Engineer: A proline in a short helix sits at the heart of this site on our target, a fibronectin type-III domain-containing protein from a bioreactor metagenome.

The target sequence is: MANQLQEQYHRYPALIPAYTHLHDRLPKEVSGLKAEWTKEGYLLHWKAEQSDTNPELARYFVVYCFKAGEKADITNPANIVTITNKTFYLLPYEKGNDKYKYVVTAVDRFHNESKKGKSKKVKL

The starting design, a 65-residue minibinder, is: SRREKERLVRESLAAVERLFAGKAATDPQLREIMYMYRRKLRRYRGIDSERALREALRKLREMAQ

Analyst: That proline is target P77. Every structure and outcome here comes from computation, not measurement. The binder's second helix lays Y37, K40 and Y44 against the proline, I33 and M36 against target I83, and Y35 against target H111. Its third helix covers target A78.

Engineer: The starting design is our incumbent. Does a design with Y35F, R39V and Y44E hold the target more tightly?

Analyst: Seemingly not; its predicted grip loosens greatly. In the incumbent, binder Y35 rests on target H111, binder R39 hydrogen-bonds to that histidine's backbone, and binder Y44 covers target T75 through P77. The edited binder has no reliable placement, and the blame cannot be divided among the edits.

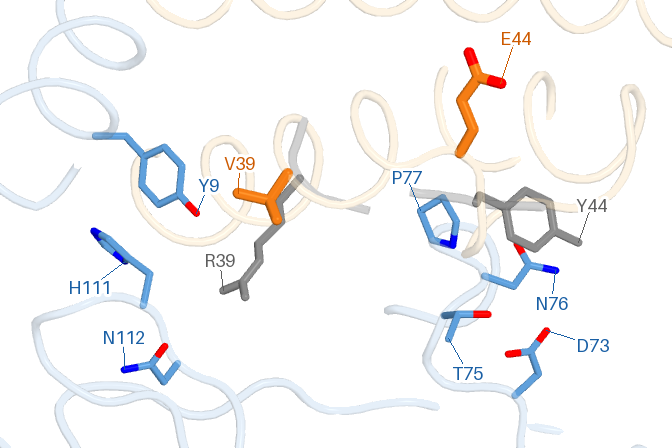
Y44E and R39V are overlaid on the earlier pose near target N76, P77 and H111, with old side chains gray, new ones orange and target residues blue. Only one of the repeated predictions is pictured each time, with dashes for its possible hydrogen bonds; the discussion ignores those that don't recur across predictions.

Engineer: My colleague thinks Y35E alone binds more poorly than the incumbent. Is that true?

Analyst: Yes, predicted binding is much weaker. Glutamate replaces the ring lying against target H111 with a flexible, charged group, and no convincing complex emerges. Aromatic packing may matter here, or the charge may be unwelcome.

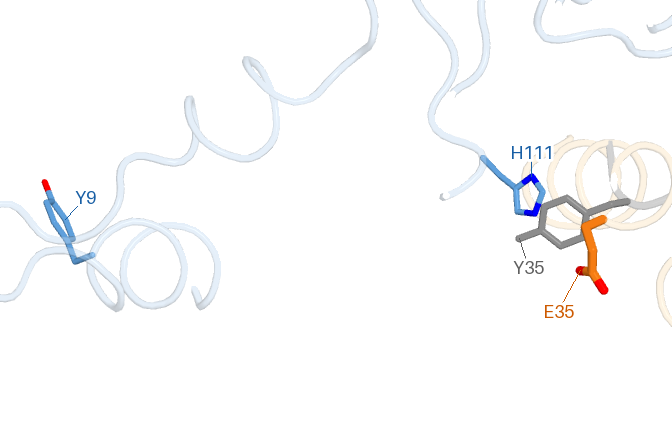
Y35E is shown beside target Y9 and H111.

Engineer: Describe the change in predicted affinity from A24L, Y44Q and K59M.

Analyst: It falls sharply. Binder A24, in the first helix, has no stable contact to lose. However, Y44Q removes a ring from target P77, and K59M replaces a third-helix lysine that hydrogen-bonds to the backbone of target A78. The new arrangement is uncertain, and any of these edits could contribute.

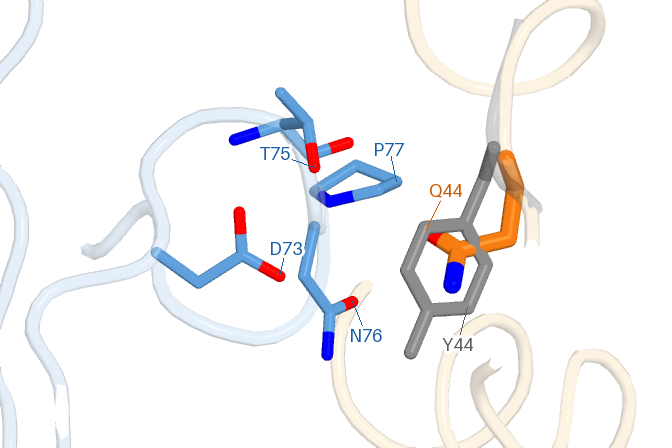
Y44Q is shown with target T75, N76 and P77.

Engineer: Does I33V give a tighter hold?

Analyst: Seemingly not; the modelled grip loosens. Binder I33 meets target I83, a pairing of two hydrophobic side chains. Valine is one carbon smaller and may not reach as well, though there is no dependable pose to confirm that.

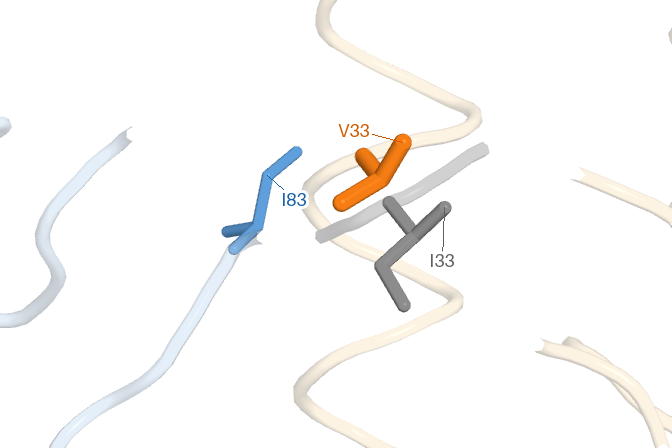
I33V is overlaid on the earlier pose beside target I83.

Engineer: My colleague expects A24V to weaken binding. Do you agree?

Analyst: Yes, it is predicted to bind more weakly. The binder's alanine makes no lasting contact with the target, and the valine design cannot be placed with confidence, so contacts do not explain this result.

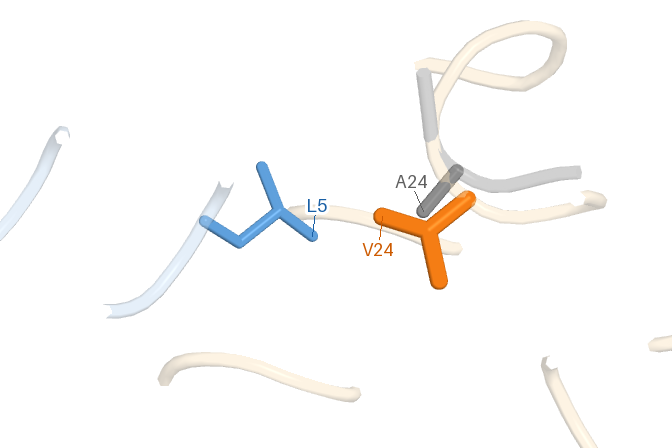
A24V is overlaid on the earlier pose near target L5.

Engineer: What happens to predicted affinity with K5R, E32D and E55Q?

Analyst: It rises greatly, and this design becomes the incumbent. In the binder's second helix, D32 stays against target Y60 but trades glutamate's hydrogen bond to target H111 for a salt bridge with target R59. In the third helix, Q55 keeps its packing against target A78 and gains a hydrogen bond to that residue's backbone, while binder K59 loses its own. Binder position 5 has no consistent contact either way. All three edits carry forward, with the credit unresolved by this comparison.

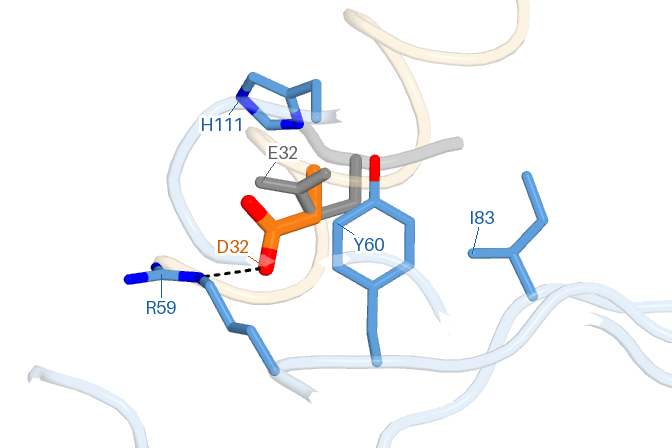
E32D is shown among target R59, Y60, I83 and H111.

Engineer: Does the reversal, D32E, hold on more tightly?

Analyst: Apparently not; the computed grip is far looser. Glutamate keeps the bridge to target R59 and even adds hydrogen bonds to target Y60 and H111, but the binder shifts. This isolates aspartate as important to the incumbent, perhaps because its shorter side chain permits better seating. Extra hydrogen bonds need not mean a better design.

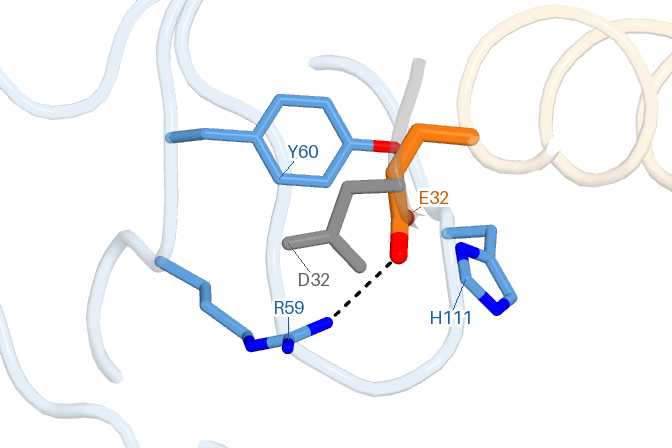
D32E is shown with target R59, Y60 and H111.

Engineer: Is D32W a poorer binder, as my colleague suspects?

Analyst: Yes, far poorer in the prediction. Tryptophan cannot reproduce aspartate's salt bridge with target R59, and its bulk may crowd target Y60. No trustworthy pose shows where it goes.

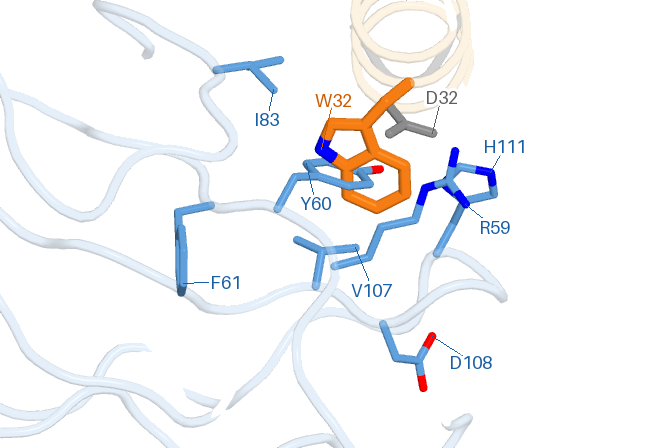
D32W is overlaid on the earlier pose near target R59, Y60 and I83.

Engineer: How does predicted affinity respond to K40W?

Analyst: It drops steeply. From the second helix, binder K40 hydrogen-bonds to target Y64 and the backbone of target I74, leans on target P77 and forms a salt bridge with target E113. With tryptophan, the binder finds no clear placement. This spot probably needs lysine's slender chain and positive tip.

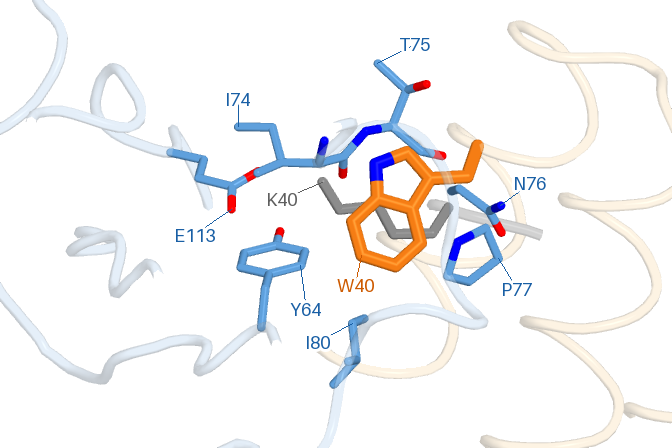
K40W is overlaid on the earlier pose among target Y64, I74, P77 and E113.

Engineer: Do Y35S, R39T and L41W together tighten the hold?

Analyst: Seemingly not; the predicted hold slackens considerably. Along the second helix, S35 still touches target H111 and W41 still touches target P77, but T39 loses arginine's hydrogen bond and packing at that histidine. Binder Q55 and A56 also lose their packing against target A78 and P77, respectively. The damage cannot be pinned on one edit.

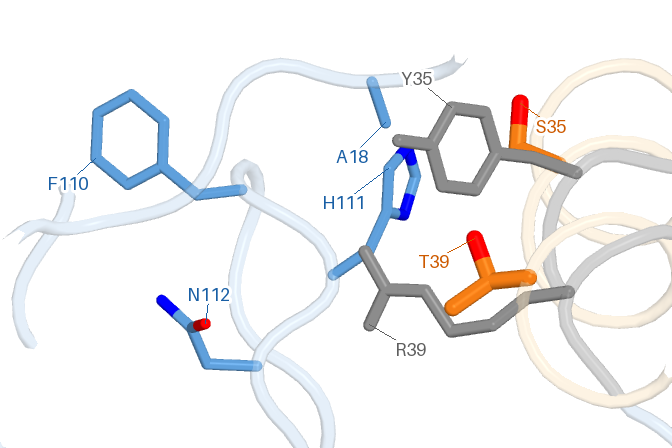
Y35S and R39T are shown near target F110, H111 and N112.

Engineer: My colleague thinks M36K binds less well. What is your opinion?

Analyst: The prediction agrees, by a wide margin. Binder M36, in the second helix, nestles among target Y60, I83 and V107. Burying a charge in that hydrophobic patch is probably costly, although the lysine design's position remains unresolved.

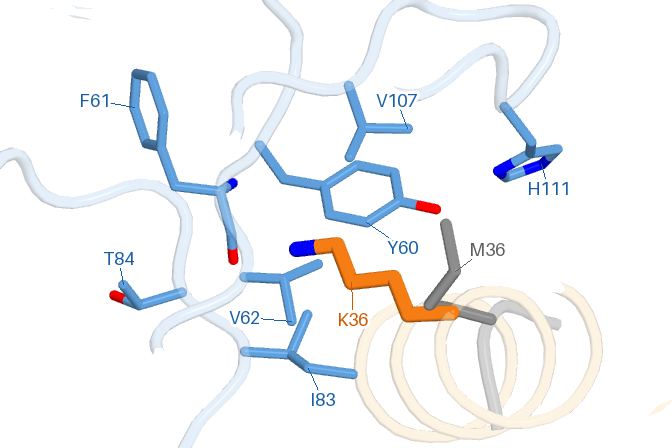
M36K is overlaid on the earlier pose among target Y60, I83 and V107.

Engineer: Describe the effect of A52I on predicted affinity.

Analyst: It holds about steady, so the incumbent stays. Binder A52, in the third helix, only grazes target N76 and A78. Isoleucine packs against the latter, but binder Y44 and Q55 lose their hydrogen bonds to those two residues. The gain and losses may cancel.

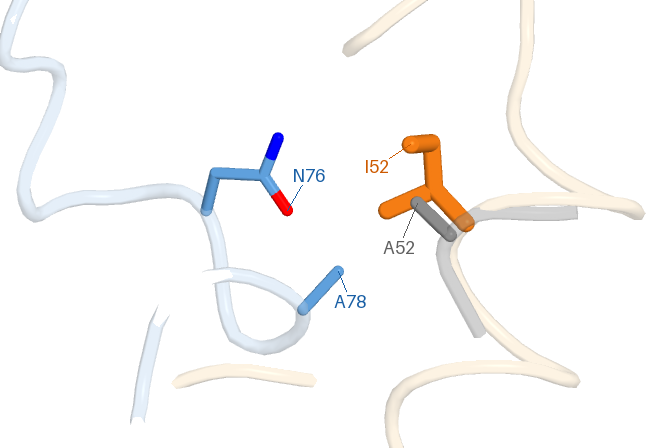
A52I is shown beside target N76 and A78.

Engineer: Does the Y44F design grip more tightly?

Analyst: Seemingly yes; predicted binding improves, making it the incumbent. Without the hydroxyl, binder F44 gives up the hydrogen bond to target N76 and the contact with target T75, yet still lies against target N76 and P77. Binder M63 also gains contact with target I83. The ring seems to be the useful part, which fits the earlier glutamate and glutamine designs, though both carry other edits.

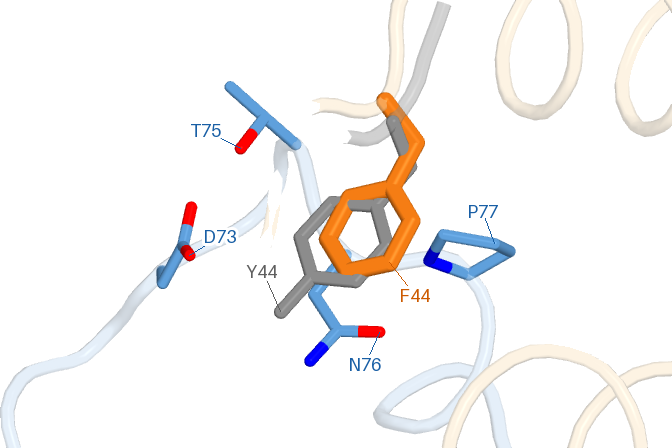
Y44F is shown with target T75, N76 and P77.

Engineer: My colleague believes A56I binds more poorly than this incumbent. Is that so?

Analyst: No, predicted binding is comparable, and the edit is not kept. The third-helix alanine touches target P77. Isoleucine reaches target A78 as well, while binder K59 loses contact with target V81, so the added bulk seems merely to redistribute packing.

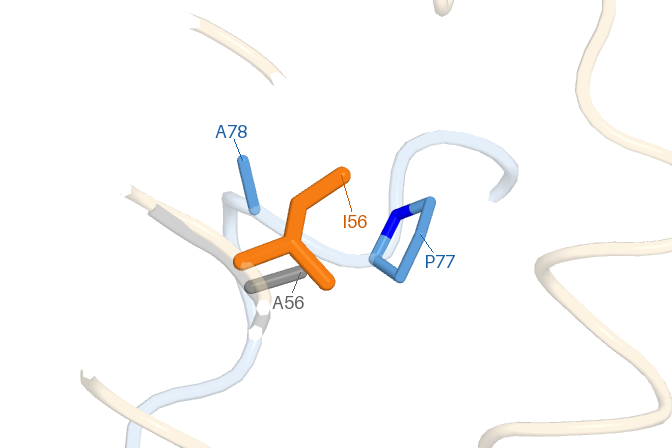
A56I is shown beside target P77 and A78.

Engineer: What change in predicted affinity follows D48L?

Analyst: It climbs sharply, giving a new incumbent. Binder D48, in the loop between the second and third helices, has no steady partner, whereas leucine packs against target T75 and N76. The binder also moves: its Q29 gains hydrogen bonds to target T82 and the backbone of target I83, its D32 leaves target R59 and Y60 for I83, and its M36 loses target V62. The benefit may come from both the nonpolar loop contact and the new seating. The D32 salt bridge appears dispensable here.

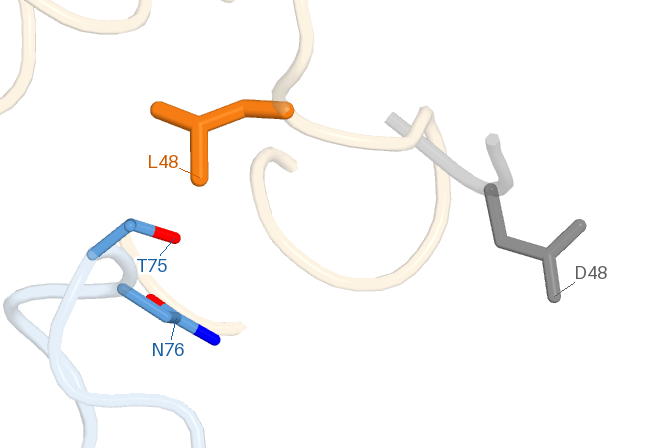
D48L is shown near target T75 and N76, with the old binder overlaid on the new pose.

Engineer: Does F20L make the hold any firmer?

Analyst: Seemingly yes; the modelled grip tightens, and this design takes over as incumbent. Neither side chain at this first-helix position steadily touches the target. Elsewhere, binder M36 gains target I83 and binder Y35 loses target H111. Altered packing within the binder is plausible, but the contacts do not settle the cause.

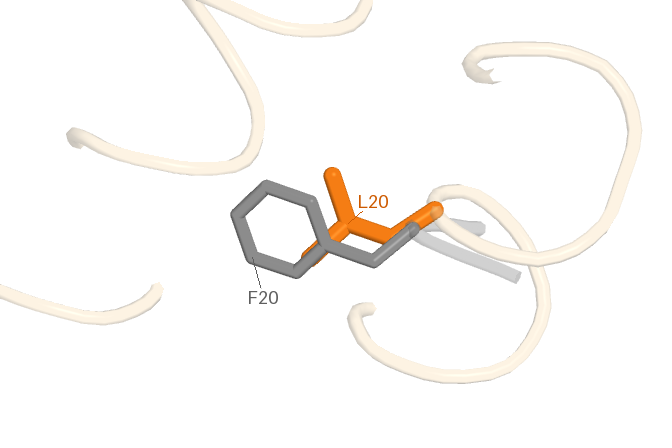
F20L is shown with no target residue close enough to draw.

Engineer: Is L41I weaker, as my colleague supposes?

Analyst: No, computed binding is similar, and the incumbent stands. Binder L41, in the second helix, only brushes target P77. Isoleucine makes fuller contact, with no evident benefit.

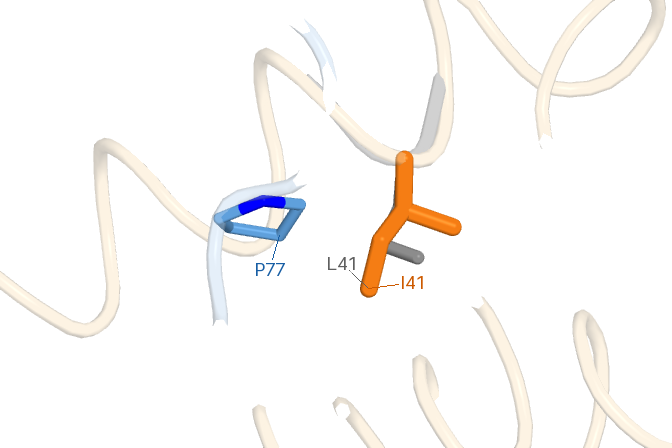
L41I is shown beside target P77.

Engineer: Which design is best overall?

Analyst: The one carrying K5R, F20L, E32D, Y44F, D48L and E55Q. Its interface is confidently modelled, and it is predicted to bind far better than the start.

Its sequence is: SRRERERLVRESLAAVERLLAGKAATDPQLRDIMYMYRRKLRRFRGILSERALRQALRKLREMAQ

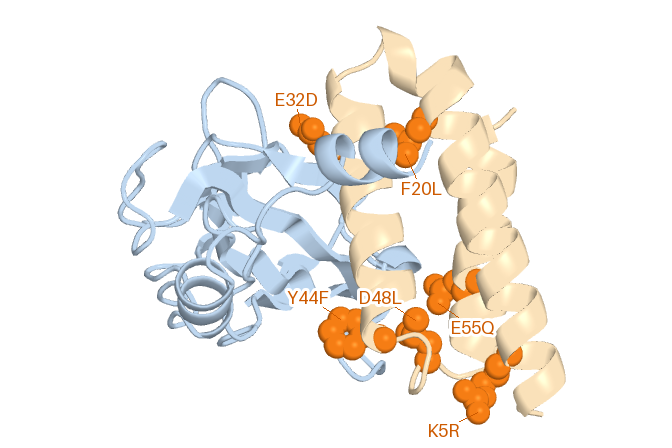
The whole final complex is shown with the target pale blue, the binder pale orange and side chains that differ from the start as orange spheres.

Engineer: So what does this target want from a binder?

Analyst: The predictions favor an interface carried by the second helix. Binder K40 supplies a long, positive side chain for target Y64, I74 and E113. Hydrophobic I33 and M36 on the binder cover target I83, with short aspartate preferred at neighboring position 32. A plain aromatic ring at 44 and leucine at 48 cover the target loop at T75 and N76, while leucine at 20 seems to help indirectly. Binder Q29, Y37 and Q55 add hydrogen bonds, and binder R39 rests on target H111, though no single edit tests those four.

The predictions disfavor lysine at binder position 36, glutamate at 32 or 35, tryptophan at 32 or 40, and valine at 24 or 33. Isoleucine at 41, 52 or 56 adds contact around the target's proline without improving expected affinity.